Interviewer: The target is the protein with UniProt accession B1L550.

Target sequence: MRLPEELLERARDIHSEAPSHRIKLDRVGSFGLKVPVEFKGFLLLAEADVWVSLPEGRRGVDLSRQVEAIYELSNPPKDPFSLCREAAISLLEKLNYADSSGVSIRFDAPLQDGESLKYYGVEISSIASDEIINKIRVEILGMTACPCTAELIRAYKSSEIAATHTQRSLGILEVSTKAEHPDPDKLASIIERAMSSPLRTYTKRPDEGGLVIRSLSNARLAEDVVREMIHLFLEEFGHLPEDTHILAAVRSMESVHMHDIYAERSFSLDEIRKEISSH

Starting minibinder: SEFTVEAERNGVRVTITVTRDGEEIRVTVEIEKDGKRIRFLYTFTSPEKLEKILKEIARIIALFGADPEEVKRLIEEARRLAEEILERL

In silico complex, binder last:
């Protein structure tokens, strides 16, 4: 059933009224929208959140206009990064009472793994005001091997046994920058190269053995995985604006413990350069 | 080096600045309408990204209701400047 359009002329415009309590709001939006995106030739179902700021003198946000803005830009499906940046700007232009807008988009990104695919987590956002801040978070699993146990076992049998515990570890890189979003595959590659070994969708026994030997030969503390991520990030992305902010982290699901190990460092590019140059 | 292209029509002012910063090209876009201003930035080192970036910029400018012919001219000038810088790299 469709109500007559004439009612719009007689009804109060609740959204444009002043509120009883004149308090500005930072984020008012529509969250959990399903949006089709195109990434590397794949049609993916992404989840999106959209929001704007709300000034103290305006009672409500035109929420249908928010949803319309992102859906118009998502048809036909396109690159999620372009969609994210364009939608944030569109919201700010369409909802002119706002002084800022934001969009986040979440999806699982495919990555070639031999003749198979594996997937890693991507969340991107764009916050628009008088400038745009673009953020990307990448999460991918890898394998880590404990160097402490490896050294202890080596000392026990004087190299008759090469062994240590291995486990899955979740690597995280998060980048906030004024430039466009970094390539997620490059971020995922940095994380995997910092680990003792990548994880595979499947392996046959000769390949599995090689993977284990590789991880033993490249045993790393969780702390050193984070340090290696930072090193590799600076090699690849050191050209980003100086106020670019990075978080690098590892959560290791230690196979010999009931609990996980966590290591993290956050920094700006100018901060880390000063730190490194002081040594 | 730095090159700037500017257009203003129907209350929409667009400035595109193309600069070389070391081995990379930076494209800065500033759009002003109704007293509001937004600035955003792209960086790249390879010509493969240029066309995708320019298409995105064109779509963003169009969101502000800019004259389509003015958008086309502005984008073509920005392309020419960026390609000139890329040829020197």
């Amino acid at each position: 059933m469709r109500l007559p359009e004439e009612l719009l002329e007689r009804a109060r415009d609740i959204h444009s009224e002043a509120p009883s309590h004149r308090i500005k709001l930072d984020r008012v939006g529509s969250f959990g929208l399903k949006v089709p995106v195109e990434f590397k030739g794949f049609l993916l179902l992404a989840e999106a959140d959209v929001w704007v700021s709300l000034p103290e003198g305006r009672r409500g946000v035109d929420l249908s206009r928010q949803v319309e803005a992102i859906y118009e830009l998502s048809n036909p499906p396109k690159d999620p990064f372009s969609l994210c940046r364009e939608a944030a700007i569109s919201l700010l232009e369409k909802l002119n009472y706002a002084d800022s807008s934001g969009v986040s988009i979440r999806f699982d990104a495919p990555l070639q793994d031999g003749e198979s695919l594996k997937y890693y987590g991507v969340e991107i956002s764009s916050i628009a005001s008088d400038e745009i801040i673009n953020k990307i978070r990448v999460e991918i699993l890898g394998m880590t091997a404990c160097p402490c146990t490896a050294e202890l076992i080596r000392a026990y049998k004087s190299s008759e046994i090469a062994a240590t515990h291995t486990q899955r570890s979740l690597g995280i890189l998060e980048v906030s920058t004024k430039a466009e979003h970094p390539d997620p595959d490059k971020l995922a590659s940095i994380i995997e190269r910092a680990m003792s070994s990548p994880l595979r969708t499947y392996t046959k026994r000769p390949d599995e053995g090689g993977l284990v030997i590789r991880s033993l030969s490249n045993a790393r503390l969780a702390e050193d995985v984070v340090r290696e991520m930072i090193h590799l990030f600076l090699e690849e992305f050191g050209h980003l604006p100086e106020d670019t902010h990075i978080l690098a982290a590892v959560r290791s699901m230690e196979s010999v413990h009931m609990h996980d190990i966590y290591a993290e460092r956050s920094f700006s590019l100018d901060e880390i350069r000063k730190e490194i140059s002081s040594h | 080096s730095e090159f700037t292209v500017e257009a203003e029509r129907n209350g929409v002012r667009v400035t595109i600045t193309v600069t070389r910063d070391g081995e990379e090209i930076r494209v800065t876009v500033e759009i002003e309408k109704d007293g509001k201003r937004i600035r955003f930035l792209y960086t790249f080192t390879s010509p493969e990204k240029l066309e995708k970036i320019l298409k995105e910029i064109a779509r963003i400018i169009a969101l502000f209701g800019a004259d389509p012919e003015e958008v086309k001219r502005l984008i073509e000038e920005a392309r020419r400047l960026a390609e000139e810088i890329l040829e020197r790299l």

All structures and binding outcomes here are computational predictions, and none has been measured.

The first trial gives the binder lysine in place of Glu24, tyrosine in place of Arg26 and asparagine in place of Arg59. What happens?

Designer: Predicted binding is greatly reduced. Originally, Glu24 and Arg26 on strand 3 contact the target's His239, while Arg59 on helix 1 forms a salt bridge with its Glu86. The variant has no reliable placement, so no single mutation can be blamed. The starting design remains the current lead.

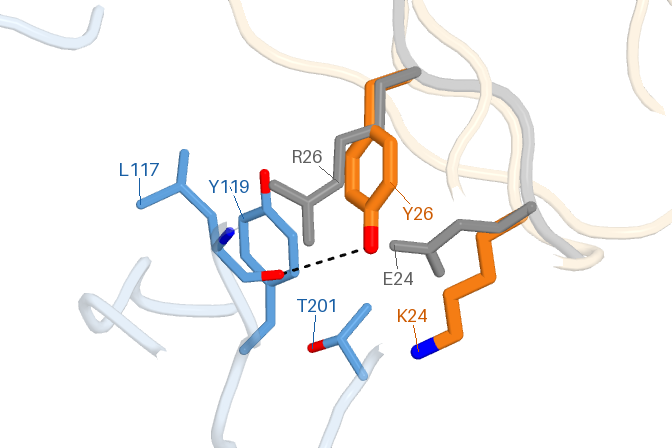
Tyrosine in place of Arg26 and lysine in place of Glu24, with the old binder overlaid on the new pose: old side chains gray, new ones orange, and target Leu117, Tyr119 and Thr201 blue. Only one of the repeated predictions is pictured each time, with dashes for its possible hydrogen bonds; the text counts only contacts that most of the models share.

Interviewer: What about tyrosine in place of Phe40 and glutamate in place of Tyr42?

Designer: The predicted effect is strongly negative, and the pose is again uncertain. On strand 4, Phe40 rests against target Ile89 and Ile132, and Tyr42 against target Glu180. A hydroxyl may suit that greasy patch poorly, and the two glutamates could repel.

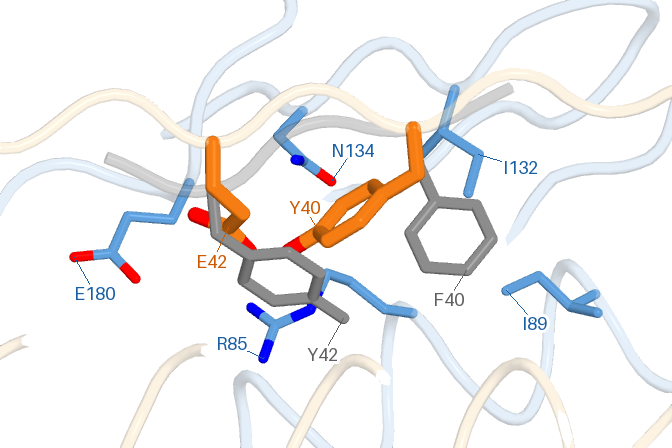
Tyrosine in place of Phe40 and glutamate in place of Tyr42, with target Ile89, Ile132 and Glu180.

Interviewer: And glutamate in place of Ala58, arginine in place of Ala62 and tryptophan in place of Phe64, all on helix 1?

Designer: These are predicted to boost binding, and the variant becomes the current lead. Positions 58 and 62 make no lasting target contact. Trp64 keeps phenylalanine's contacts with target Ile89 and Glu93, reaches Leu92, and hydrogen-bonds to the Ile89 backbone, which a phenylalanine ring cannot do. The binder's Lys36 also gains contact with Leu92. Tryptophan plausibly contributes, though it is not tested alone.

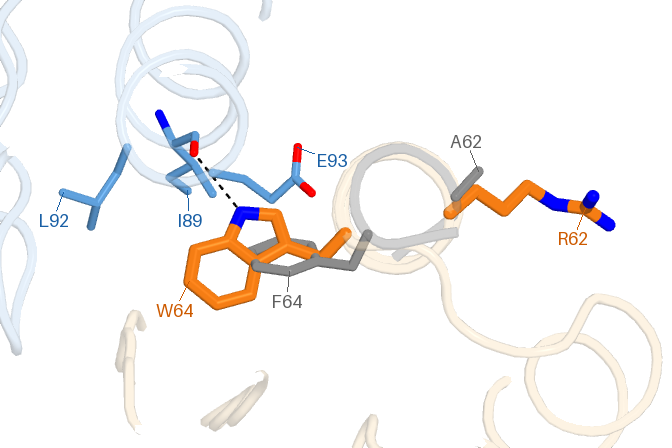
Tryptophan in place of Phe64 and arginine in place of Ala62, with target Ile89, Leu92 and Glu93.

Interviewer: What comes of arginine in place of Lys36, methionine in place of Leu41 and phenylalanine in place of Trp64?

Designer: This is expected to be a much weaker binder. In the current lead, Lys36 hydrogen-bonds to the target backbone at Leu92, Asn96 and Ala98, while Leu41, further along strand 4, lies against target Lys178 and Ala179. The new contacts are unknown, leaving the cause open.

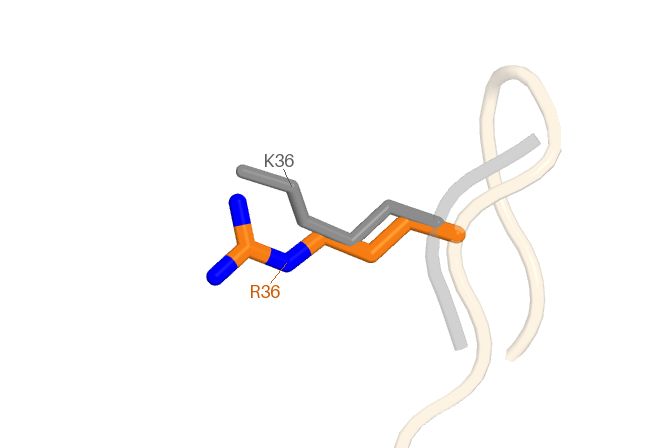
Arginine in place of Lys36, with the old binder overlaid on the new pose.

Interviewer: How about leucine in place of Glu58 with phenylalanine in place of Trp64?

Designer: The pair is expected to reduce affinity sharply. Position 58 stays off the interface. Phe64 lacks the hydrogen bond to target Ile89, and both it and the binder's Lys36 lose target Leu92, suggesting that the larger ring supports this region in the current lead.

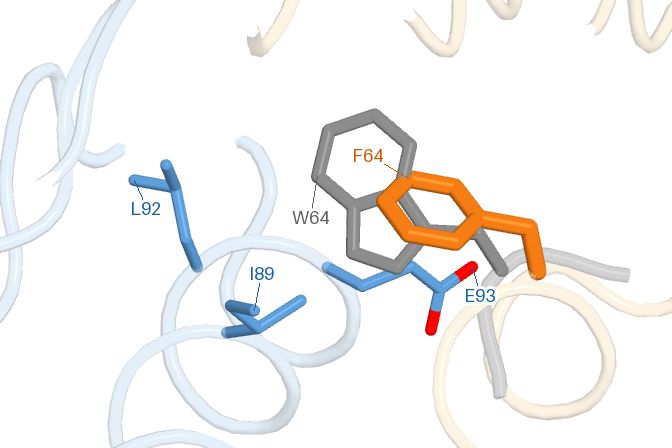
Phenylalanine in place of Trp64, with target Ile89, Leu92 and Glu93.

Interviewer: And isoleucine in place of both Val14 and Val27, with phenylalanine in place of Trp64?

Designer: Predicted binding is greatly reduced here too. Neither valine, on strands 2 and 3, steadily touches the target, and the variant's contacts are unknown. Losing tryptophan is the common thread with the previous two trials.

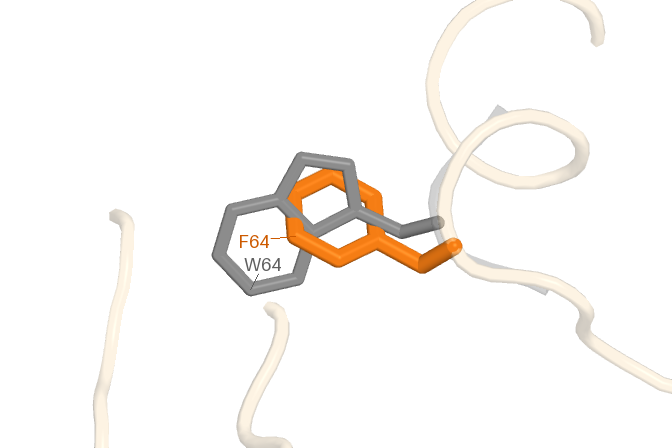
Phenylalanine in place of Trp64, with the old binder overlaid on the new pose.

Interviewer: What about glutamate in place of Leu41, arginine in place of Thr43 and phenylalanine in place of Trp64?

Designer: They are predicted to diminish binding severely. Glu41 only grazes the target loop around Lys178 and Glu180. Arg43 reaches target Ala179, His239 and Pro241, but positions 41 and 43 both lose their backbone hydrogen bonds to Glu180. Looser strand pairing may compound the loss of tryptophan's contacts.

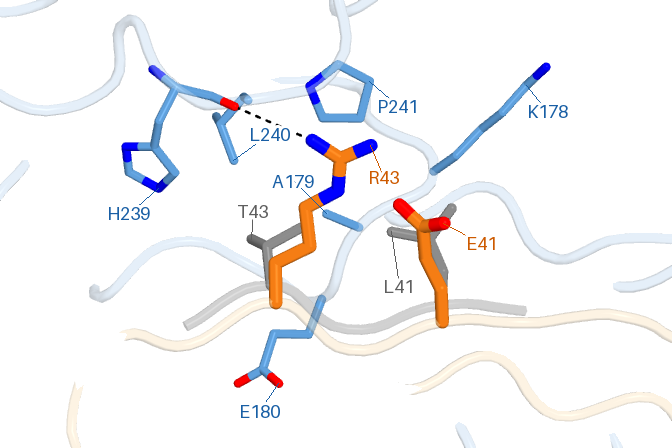
Arginine in place of Thr43 and glutamate in place of Leu41, with target Lys178, Ala179, Glu180, His239 and Pro241.

Interviewer: How does the binder fare with threonine in place of Val12 and methionine in place of Leu63?

Designer: The predicted effect is negative. Position 12, on strand 2, is off the interface. On helix 1, Leu63 touches target Leu73, and the longer methionine adds Glu86 and Ser90, while the binder's Ile38 loses target Ile89. A wider reach need not mean a better fit.

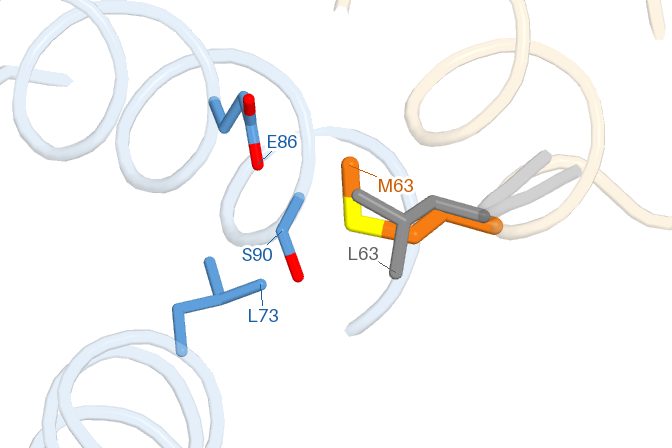
Methionine in place of Leu63, with target Leu73, Glu86 and Ser90.

Interviewer: Now take isoleucine in place of Arg9, arginine in place of Lys36, methionine in place of Leu41, tyrosine in place of Ile53 and phenylalanine in place of Trp64.

Designer: This set is expected to enhance affinity, and all five mutations enter the current lead. Tyr53 on helix 1 lies against target Glu180, where isoleucine makes no lasting contact. Arg36 keeps hydrogen bonds to the target backbone at Asn96 and Ala98, Met41 preserves leucine's contacts, and Phe64 gives up tryptophan's extra ones. Those three mutations fare badly together in the fourth trial, so the difference lies with Ile9, Tyr53 or both. Tyrosine seems likelier, since position 9 is off the interface.

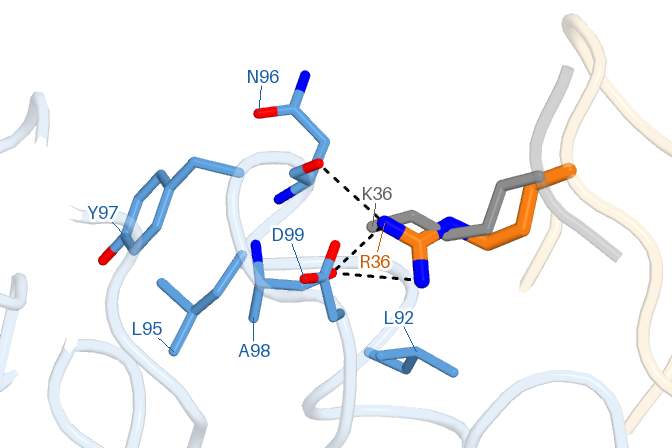
Arginine in place of Lys36, with target Leu92, Asn96 and Ala98.

Interviewer: What follows from threonine in place of Glu6, arginine in place of Thr15 and methionine in place of Leu63?

Designer: Predicted binding is reduced. Positions 6 and 15, on strands 1 and 2, do not engage the target. Met63 again spans target Leu73, Glu86 and Ser90, while the binder's Lys33 loses its salt bridge to target Glu93. Methionine's flexibility may cost more than its extra packing returns.

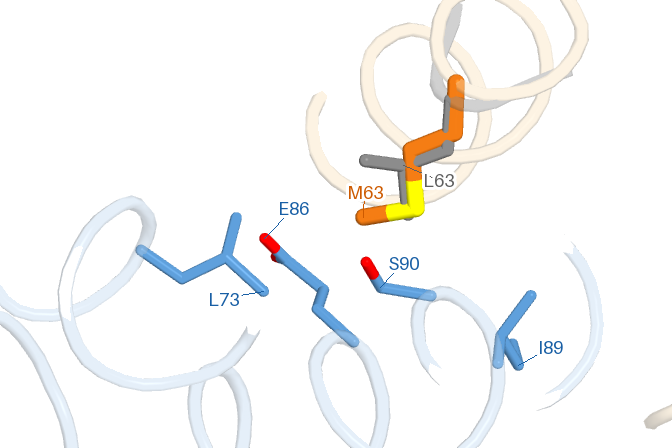
Methionine in place of Leu63, with target Leu73, Glu86, Ile89 and Ser90.

Interviewer: And valine in place of Thr43 with methionine in place of Leu63?

Designer: That is expected to be a weaker binder. Valine swaps a hydroxyl for a methyl and gains contact with target Ala179 and Pro241, though the backbone hydrogen bond to His239 disappears. Met63 sits as before and is common to three predicted declines, making it a suspect.

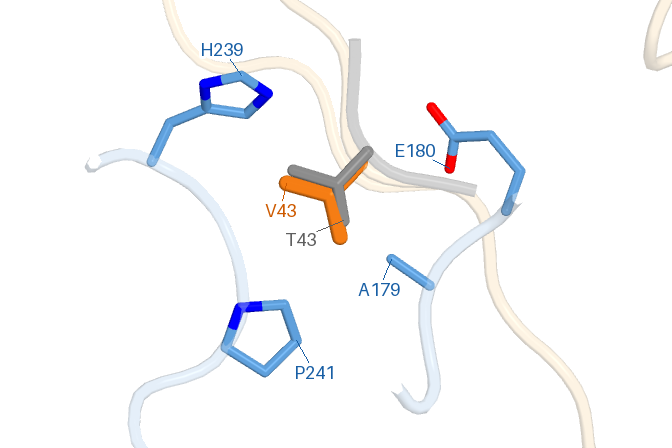
Valine in place of Thr43, with target Ala179, Glu180, His239 and Pro241.

Interviewer: What does tyrosine in place of Ile38 do alone?

Designer: It is predicted to diminish binding. This strand 4 residue leaves target Ile89 to touch Leu92 and hydrogen-bond with Glu93, and the binder's Arg36 loses its bond to target Asn96. Compact hydrophobic packing appears more useful here than a new polar contact.

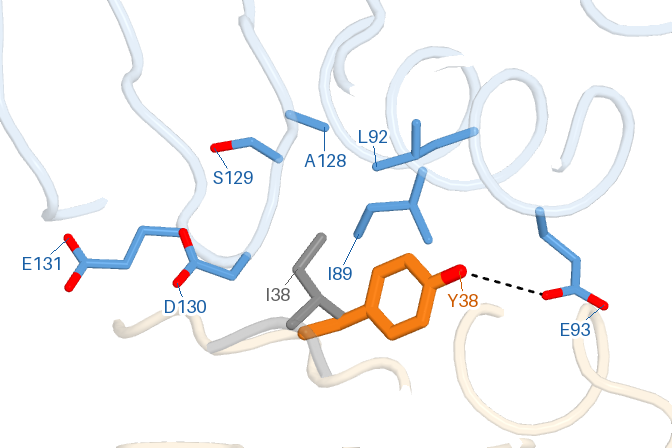
Tyrosine in place of Ile38, with target Ile89, Leu92 and Glu93.

Interviewer: How about isoleucine in place of both Val27 and Ala82, with valine in place of Thr43?

Designer: Predicted binding is essentially unchanged, so the current lead stays. Neither isoleucine, on strand 3 or helix 2, engages the target. Val43 adds contact with target Ala179 and Pro241, while the binder's Met41 loses Ala179 and its backbone pairing with Glu180. These shifts may cancel.

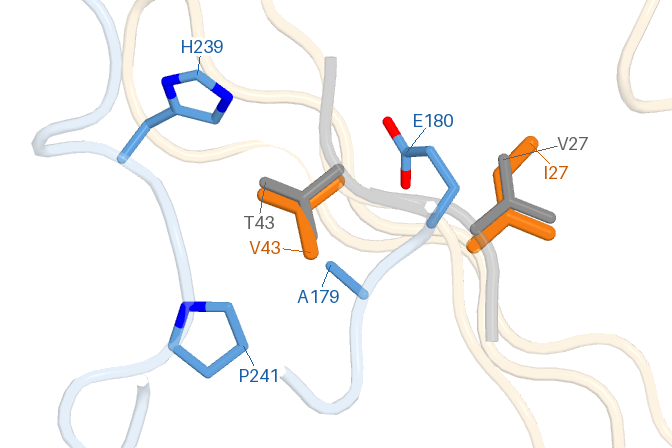
Valine in place of Thr43 and isoleucine in place of Val27, with target Ala179, Glu180, His239 and Pro241.

Interviewer: And glutamate in place of Lys55, tryptophan in place of Phe64 and isoleucine in place of Ala82?

Designer: The predicted effect is negative. Positions 55 and 82 stay off the interface. Trp64 regains its hydrogen bond to target Ile89 but misses Leu92, and the binder's Met41 and Tyr42 lose contacts with target Glu180. Tryptophan's value may depend on its surroundings, although the other mutations could be responsible.

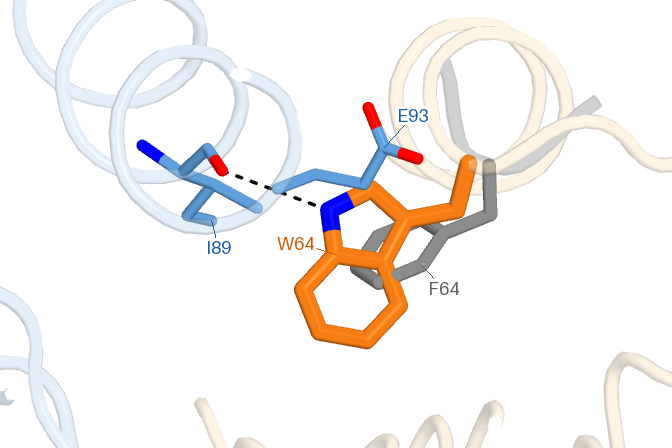
Tryptophan in place of Phe64, with target Ile89 and Glu93.

Interviewer: What about threonine in place of Glu30 and valine in place of Thr43?

Designer: Predicted binding is slightly improved, and both join the current lead. Position 30, on strand 3, has no lasting target contact. Val43 meets target Ala179, His239 and Pro241, and the binder's Tyr53 gains a hydrogen bond to target Glu180. The other Val43 variants share those features, so the contacts do not explain this small gain.

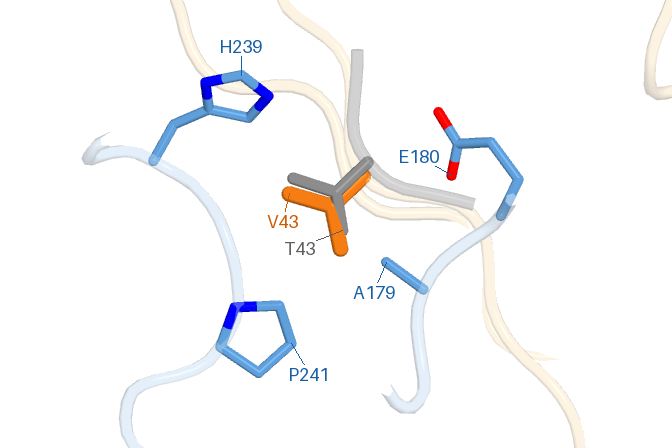
Valine in place of Thr43, with target Ala179, Glu180, His239 and Pro241.

Interviewer: Which design is best overall?

Designer: That one, which is expected to be a far stronger binder than the start. It carries Ile9, Thr30, Arg36, Met41, Val43, Tyr53, Glu58 and Arg62.

Final sequence: SEFTVEAEINGVRVTITVTRDGEEIRVTVTIEKDGRRIRFMYVFTSPEKLEKYLKEIERIIRLFGADPEEVKRLIEEARRLAEEILERL

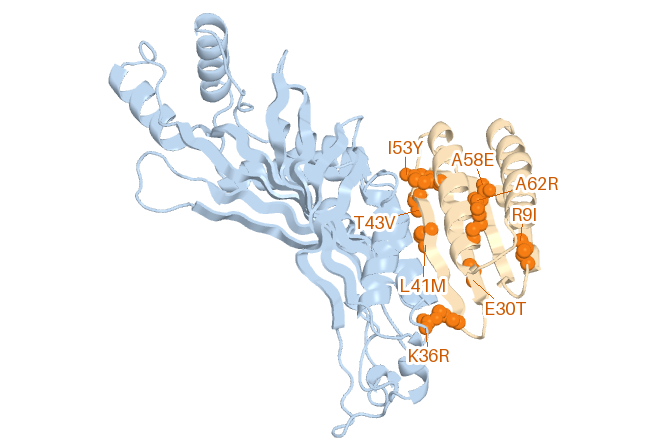
The final complex, with the target pale blue, the binder pale orange and side chains that differ from the start as orange spheres.

Interviewer: What does this target want from a binder?

Designer: The predictions favor an interface carried by strand 4 and helix 1. Hydrophobic Ile38, Phe40 and Ile60, with an aromatic ring at 64, cover the target's Ile89 and Ile132 patch. Strand 4 makes backbone hydrogen bonds to target Asp130 and Glu180, and a long basic side chain at 36 reaches the target backbone at Asn96 and Ala98. Around target Glu180, the favored binder residues are leucine or methionine at 41, threonine or valine at 43, and tyrosines at 42 and 53. The binder's Lys33, Lys52, Glu56 and Arg59 supply opposite charges to target Glu93, Asp79, Arg85 and Glu86, respectively.

The predictions disfavor tyrosine at 38 and, less certainly because other mutations accompany them, methionine at 63, tyrosine at 40 and glutamate at 41 or 42. Whether tryptophan or phenylalanine suits position 64 appears to depend on the rest of the binder.